# Changes to a minibinder against a RimI-like acetylase

The starting design was a 68-residue helical minibinder against the ribosomal protein S18 acetylase RimI-like enzyme from Azospirillaceae. Its second and fourth helices lay against the target, an acidic loop faced a row of target arginines, and its C-terminal tail ran along a target strand.

Target sequence: MKTPAPAPRPRPATPADLEALLALEKLCFEFNRMGRRSFRRLLERPSAHILVIDGADGTLAASAVLLSRQGTRGMRLYSLATHPDLRGRGLAKAMVAAALELVRATGHQWLSLEVHPENDAARALYERLGFHQTSVEEDYYADGSHAFRLRRYVG

Starting design: MELTEEMKSALKSEAVVDVFIAIDFGDLDDDEDDEEYRKIRSLLLDENGNPTDFYYYVRSLIRERRVQ

Co-folded model of the target and the binder:
């Protein structure tokens, strides 16, 4: 009996991943997709980091976009997308672990994200991954809804 | 909020996310020569560079959906 092949580890994206990133975006989001210009810029910016997990035959199983600004102590998880057919396999957990290593390697102190109060599944996931709520951002959404800001410290 | 036809058109464009991200990073000068980019920026920022109601509407659509 052969053991299952280990899941590919998250790695930094390169410009060669551009088309696969666009394809994954199209599968994961219906509105407000990041386009070719956004990904090209994010791949080139020092303040942005894209991590990917390889899928089959040149596809991507997951991607994450992390953002920082000069002089800040934290990085923000702006986007995390998992191929719809591959959810439930620990890919989000693996990606968050890799993101936390990047936070540490770049000298930052935490990884943060914003989540809608009604998104119970995301809140439960990130709590299990060691995030805790640090603040509420009033009037965050156009409809007046607030956002929960969560952090995971790396120290 | 009431969406104008320009706002509806912008929401169908991949450039709206690109412009939103550039504003959020404070990196506003990268695409000064692109007419679509400038038009979308004028919907997201007022004449003084402050976020409009449309900016916050786009923010809610993008950020609510981006972390799965």
């Amino acid at each position: 009996m052969k053991t299952p092949a280990p899941a590919p580890r998250p790695r930094p994206a390169t410009p060669a991943d551009l088309e696969a990133l666009l394809a994954l975006e199209k599968l994961c989001f219906e509105f407000n997709r990041m386009g070719r210009r956004s990904f090209r810029r994010l791949l080139e910016r020092p303040s942005a980091h894209i991590l990917v997990i390889d899928g089959a035959d040149g596809t991507l199983a997951a991607s994450a976009v992390l953002l920082s600004r000069q002089g800040t102590r934290g990085m923000r998880l702006y986007s995390l997308a998992t191929h719809p057919d591959l959810r439930g396999r620990g890919l989000a957990k693996a990606m968050v672990a890799a993101a936390l290593e990047l936070v540490r390697a770049t000298g930052h102190q935490w990884l943060s994200l914003e989540v809608h109060p009604e998104n119970d599944a995301a809140r439960a996931l990130y709590e299990r991954l060691g995030f805790h709520q640090t603040s509420v951002e009033e009037d965050y959404y156009a409809d007046g809804s607030h956002a929960f800001r969560l952090r995971r410290y790396v120290g | 909020m009431e969406l104008t036809e320009e706002m509806k058109s912008a929401l169908k464009s991949e450039a709206v996310v690109d412009v939103f991200i550039a504003i959020d990073f404070g990196d506003l000068d990268d695409d000064e020569d692109d007419e679509e980019y400038r038009k979308i920026r004028s919907l997201l920022l007022d004449e003084n560079g402050n976020p409009t109601d449309f900016y916050y509407y786009v923010r809610s659509l993008i950020r609510e959906r981006r972390v799965q």

On binder helix 2, V17, I21 and F25 covered a patch that included target M34, L67 and Y78. Helix 4 leaned on target Y140 and Y141, while the tail made backbone hydrogen bonds with target L80.

All structures and outcomes here were computed, and none was measured in an assay. Each variant was built on and compared with the incumbent, the best design at that point.

## I62V

Binder I62, on helix 4, rested against target N32 and Y78. Shortening it to valine left the variant about level with the incumbent, and the change was not kept. V62 only grazed those residues, suggesting that the extra carbon of isoleucine contributed little.

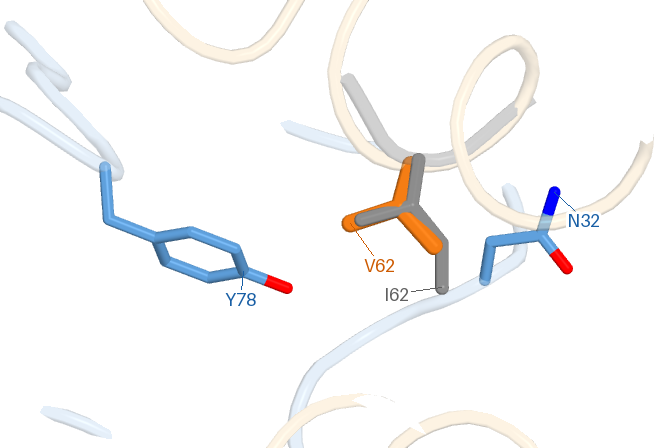
I62V beside target N32 and Y78, with the old side chain in gray, the new one in orange and target residues in blue. Each close-up shows one of several predicted models, with close polar atoms joined by dashes; the text counts only contacts that most of the models share.

## D18L+D30E+R66H+V67S

Binder D18 on helix 2 and D30 in the acidic loop formed salt bridges with target R41 and R45, respectively. In the tail, R66 paired with target E25 and bonded to target S79 and L80, while V67 touched target L77, S79 and Y126. The variant scored neither above nor below the incumbent and was set aside.

Binder L18 and E30 both met target R41. The tail shifted: H66 reached target Y126, S67 bonded to the backbone of target L80, and binder R65 took over the salt bridge to target E25. These substitute contacts may have offset the losses.

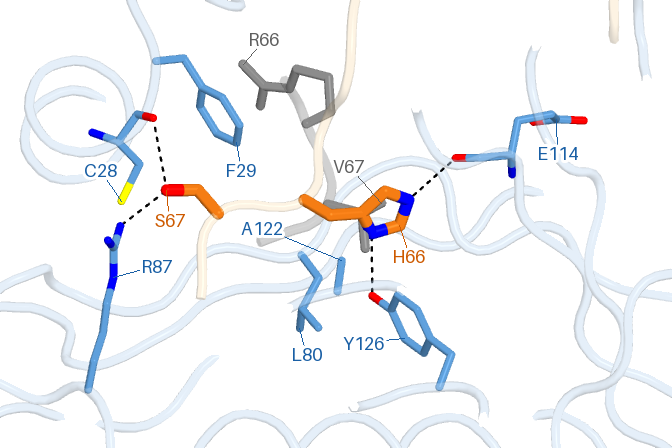
R66H and V67S among target C28, F29, L80, R87, E114 and Y126.

## L61R+R63M

On helix 4, binder L61 scarcely reached target N32, and binder R63 hydrogen-bonded to target Y140 while sitting close to target R76. Together the changes were predicted to stabilize the complex, and the variant became the incumbent.

R61 hydrogen-bonded to target N32, and M63 lay against target E114. Removing a positive charge beside target R76 plausibly relieved repulsion, although neither change was tested alone.

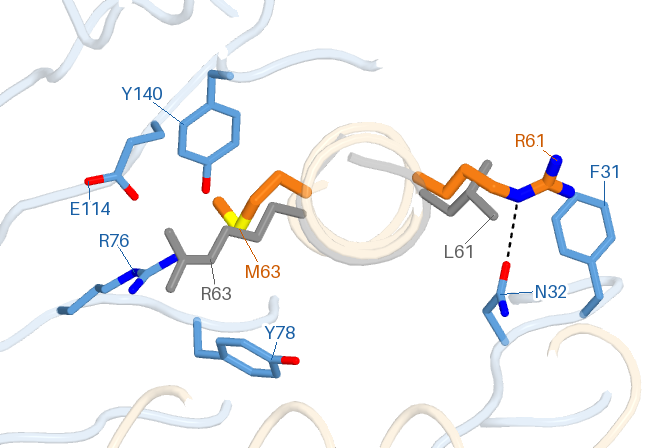
L61R and R63M with target N32, R76, E114 and Y140.

## V17L+F25L+D27E+R59V

Binder V17 touched target N32, R33 and M34, and binder F25 touched target L67, R76 and Y78. Binder D27 and R59 formed salt bridges with target R45 and E137, respectively. Predicted stability was essentially unchanged, so the incumbent stayed.

The leucines kept contact with target M34 and L67, while E27 retained its salt bridge and added a hydrogen bond to target S47. V59 made only marginal contact. The conservative changes probably preserved enough of the interface, and the pairing with target E137 appeared dispensable here.

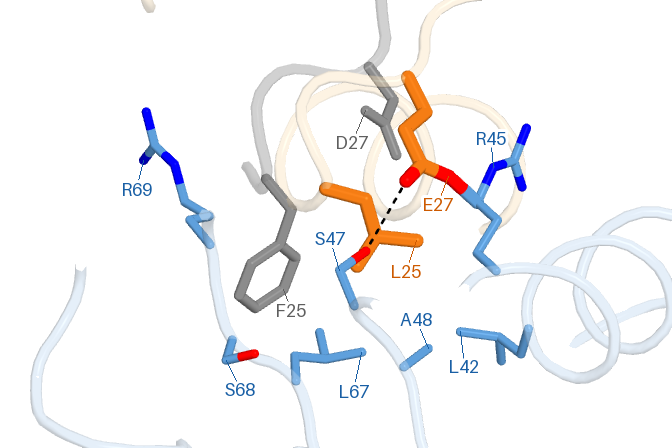
F25L and D27E near target L42, R45, S47 and L67.

## R59E+R66L

Binder R59, on helix 4, paired with target E137, while binder R66 linked the tail to target E25, F29, M34, S79 and L80. With both replaced, the variant scored below the incumbent.

It could not be placed reliably on the target, so its contacts were unknown. Losing both salt bridges and putting a negative charge near target E137 was a possible cause.

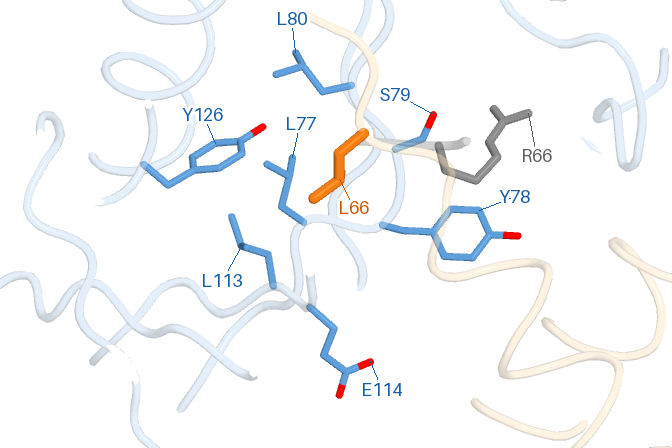
R66L with target L77, Y78, S79, L80 and Y126.

## D27I

Binder D27, in the loop after helix 2, lay against target R45 and formed a salt bridge with it. Isoleucine here was predicted to stabilize the complex greatly and was carried forward.

I27 rested on target R41 and R45, and nearby binder F25 gained contacts with target L42 and A48. Arginine has a hydrocarbon stem beneath its charged tip. Covering those stems and seating F25 more fully was probably worth more than an exposed ion pair, which the earlier glutamate had merely preserved.

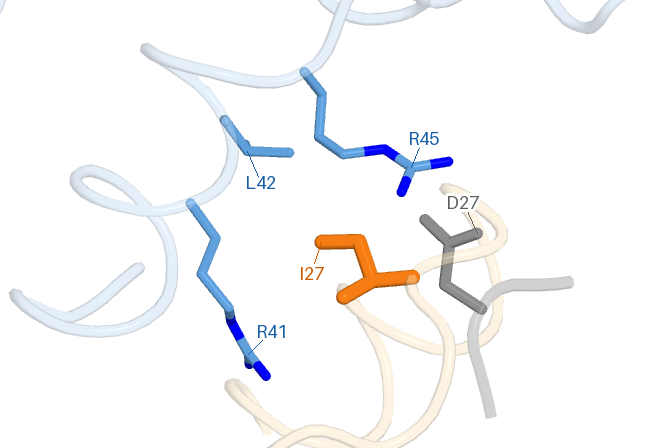
D27I beside target R41, L42 and R45.

## I21V+Q68M

Binder I21, on helix 2, touched target L42 and Y78, and the terminal Q68 hydrogen-bonded to target R87. This variant scored above the incumbent and replaced it.

V21 sat against target M34 and L42, while M68 moved onto target A121, A122 and L125. Either a better fit of helix 2 or the new nonpolar contact at the tail could have explained the gain.

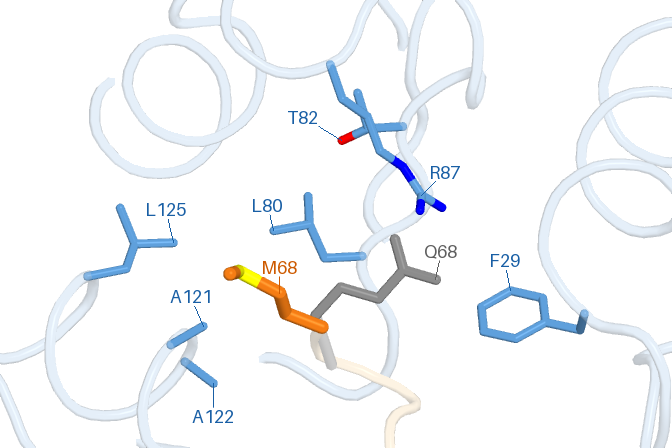
Q68M with target R87, A121, A122 and L125.

## I62V+M68Q

Binder I62 contacted target N32, and binder M68 occupied the patch at target A121, A122 and L125. The pair of changes made no appreciable difference to the prediction and was not adopted.

Both new side chains only skimmed the target. Because the methionine's contacts were lost at no evident cost, I21V seemed the likelier source of the preceding gain.

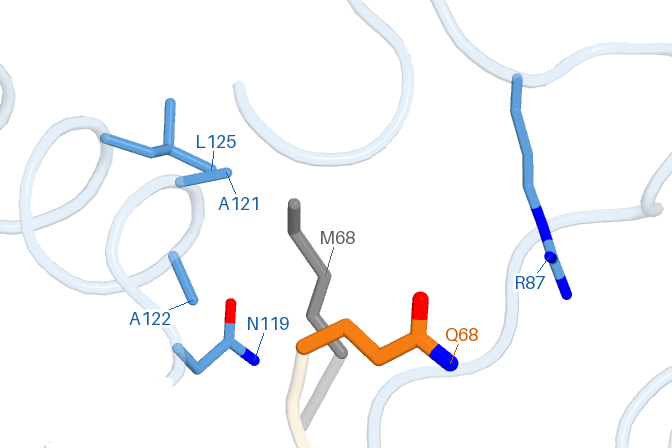
M68Q near target R87, N119, A121, A122 and L125.

## F25M+S60L

Binder F25 was nestled among target L42, S47, A48, V65, L67 and Y78. On helix 4, S60 touched target Y141 and shared a backbone hydrogen bond with target A142. The variant scored far below the incumbent.

M25 reached only target L42, and L60 met target H116 and Y141 without the backbone bond. A flexible methionine probably filled the ring's pocket poorly, though the added bulk at position 60 may also have hurt. Leucine had been tolerated at position 25, but before D27I extended the phenylalanine's contacts.

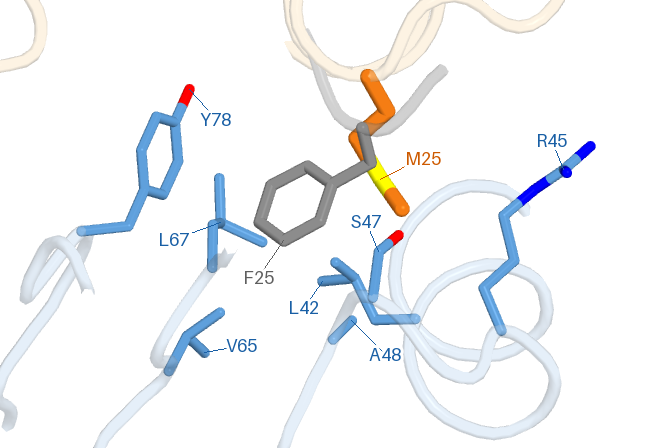
F25M among target L42, S47, A48, V65, L67 and Y78.

## G26V

Binder G26, just past helix 2, hydrogen-bonded through its backbone to target R45. Valine alone was predicted to destabilize the complex severely.

V26 lost that bond and merely brushed target R69, while binder D24 lost its hold on target Y78. Glycine can adopt backbone angles that valine resists, so the change likely distorted the turn between binder F25 and I27.

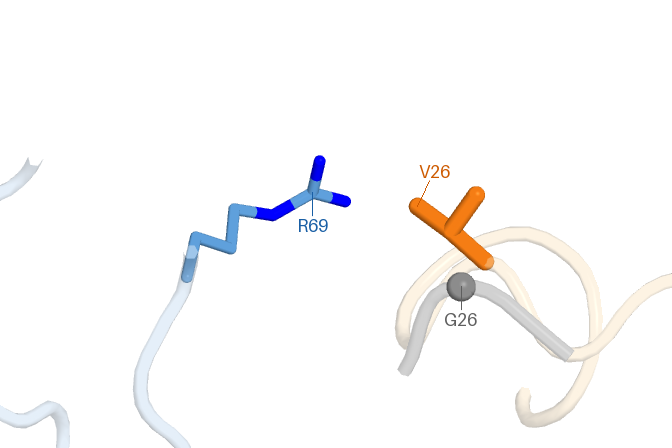
G26V beside target R69.

## V21N+I27D+E32D+V67P

Binder V21 touched target M34 and L42, I27 covered target R41 and R45, and E32 paired with target R37. In the tail, V67 contacted target L77, S79 and Y126. The combination fell far below the incumbent.

N21 hydrogen-bonded to target S38 and Y78, D27 regained its salt bridge, D32 made no lasting contact, and P67 lay against target L80 and Y126. Undoing D27I probably accounted for part of the drop, and a polar group at the nonpolar site of residue 21 may have added to it.

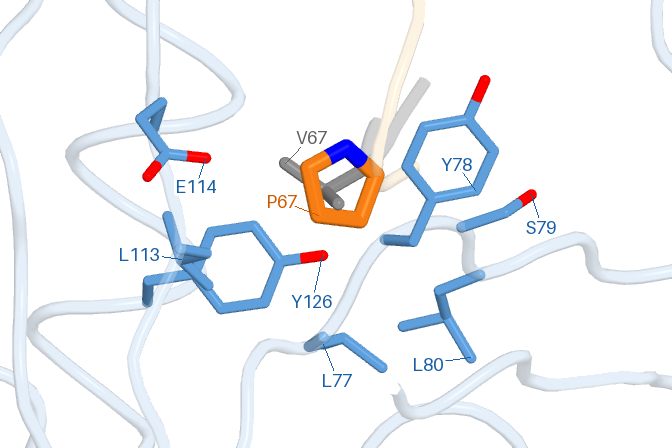
V67P with target L77, S79, L80 and Y126.

## R61I

Binder R61, on helix 4, now bonded to target N32 through its backbone. The isoleucine variant scored on a par with the incumbent, which was retained. I61 made only slight contact with target N32 and no other contacts changed, implying that the arginine side chain mattered little.

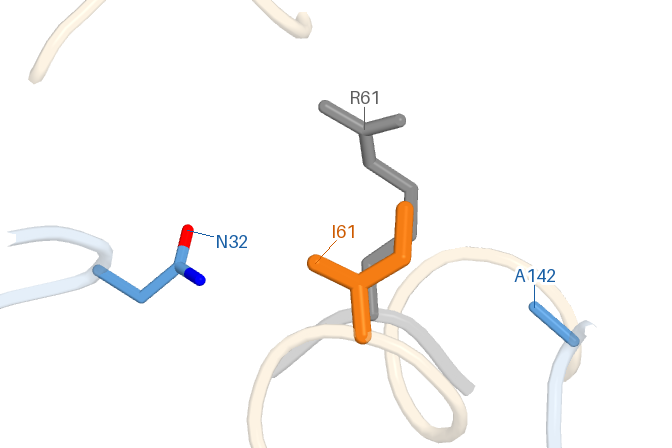
R61I near target N32 and A142.

## V21N+R59L

Binder V21 sat on target M34 and L42, and binder R59 engaged target E137 and Y140. The changes were predicted to destabilize the complex sharply.

No dependable bound arrangement emerged, so contacts could not explain the result. Since position 59 had accepted valine earlier, and both variants with N21 fared badly, the loss of nonpolar character at position 21 was the stronger suspect.

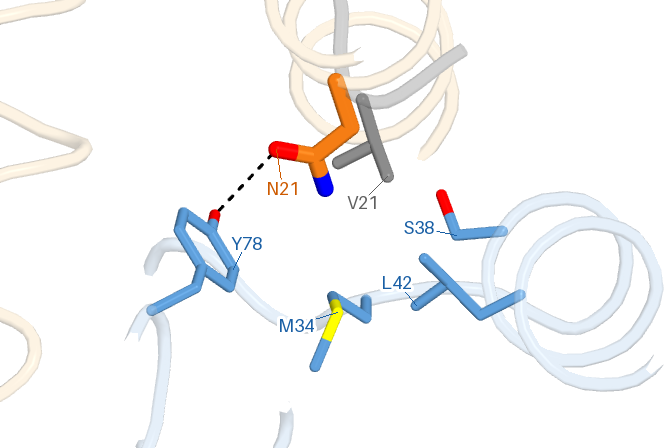
V21N with target M34, S38, L42 and Y78.

## F20H+R61I+I62V+M68Q

Binder F20, on helix 2, lightly touched target Y78. Binder R61 and I62 contacted target N32, and M68 lay on target A121, A122 and L125. Scoring above the incumbent, this variant took its place.

H20 still only grazed target Y78. Binder I61 and E64 gained contact with target F31, and the V62 backbone bonded to target N32. Q68 hydrogen-bonded to target R87 and the backbones of target C28, L80 and T82. R61I and I62V+M68Q had each been neutral, so the gain apparently needed F20H or the combination; the histidine's own contacts did not explain it.

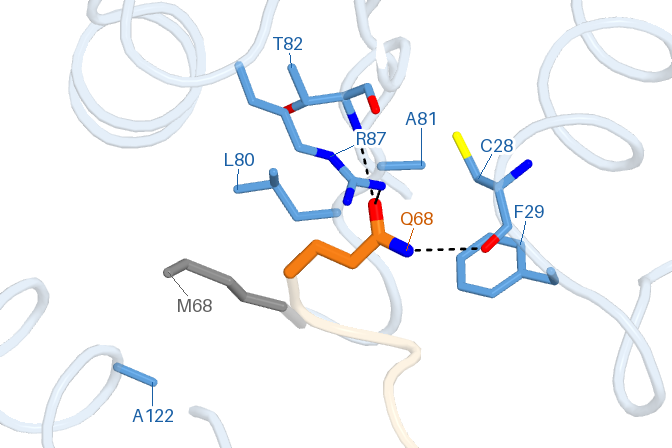
M68Q among target C28, F29, L80, T82 and R87.

## D18P+D24E+D31P+V67N

On helix 2, binder D18 hydrogen-bonded to target G35 and S38, and D24 to target R69 and Y78. Binder D31 hardly reached target R37, while V67 touched target L77, S79 and Y126. The variant scored far below the incumbent.

Its position on the target was too uncertain to assign contacts. Proline lacks the backbone NH that a helix uses, so P18 may have disrupted helix 2, but the effects of the four changes could not be separated.

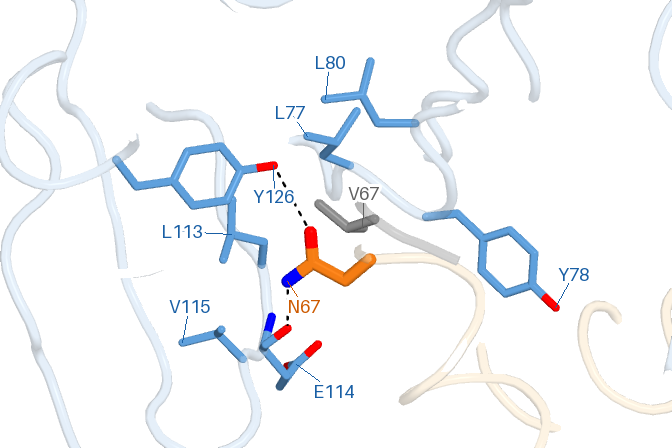
V67N with target L77, Y78, L80 and Y126.

## Y37D+M63I

Binder Y37, on helix 3, leaned on target R37, and M63, on helix 4, touched target Y78 and Y140. The prediction was a strongly destabilized complex, and the incumbent stood.

Binder D37 formed a salt bridge with target R37, and other salt bridges appeared nearby. However, I63 kept only target Y78, and binder I61 and E64 left target F31. The added ion pairs apparently failed to make up for lost contact with the target's aromatic rings.

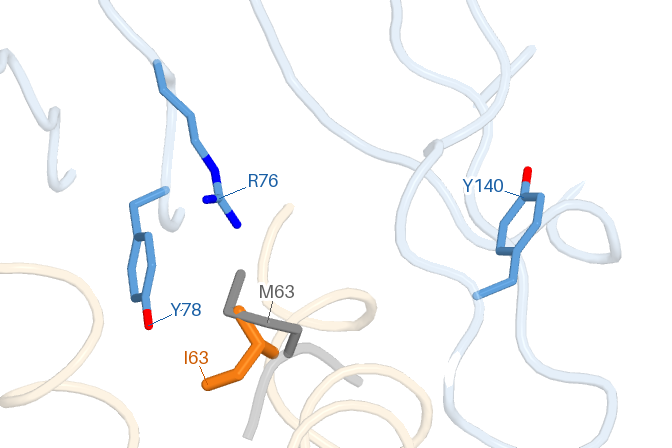
M63I beside target R76, Y78 and Y140.

## The final design

The best design overall came from the F20H+R61I+I62V+M68Q variant. It differed from the start by F20H+I21V+D27I+L61I+I62V+R63M, scored far above it, and had a confidently predicted interface.

Final sequence: MELTEEMKSALKSEAVVDVHVAIDFGILDDDEDDEEYRKIRSLLLDENGNPTDFYYYVRSIVMERRVQ

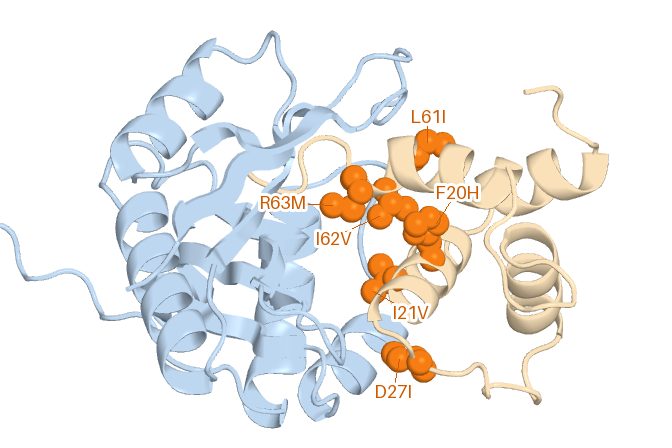
The final complex, with the target in pale blue, the binder in pale orange and side chains that differ from the start as orange spheres.

## What the target wanted from a binder

The predictions favored a nonpolar face on binder helix 2 and the turn after it. This meant a small hydrophobic residue at 21 against target M34 and L42, phenylalanine at 25 in the pocket around target A48, V65 and L67, glycine at 26, and isoleucine at 27 across target R41 and R45. The evidence was firmest for positions 26 and 27, which were changed singly.

On helix 4, the favored designs had methionine at 63 against target Y78 and Y140 and kept a small serine at 60, while positions 61 and 62 were tolerant. Their tails used R66 to pair with target E25, V67 to cover target L77 and Y126, and backbone bonds to target L80, although a rearranged tail had scored about as well early on.

The predictions argued against valine at binder position 26 and a return to aspartate at 27. Less directly, they disfavored a polar residue at 21, proline within helix 2, positive charge beside target R76, and trading close nonpolar contact for surface salt bridges.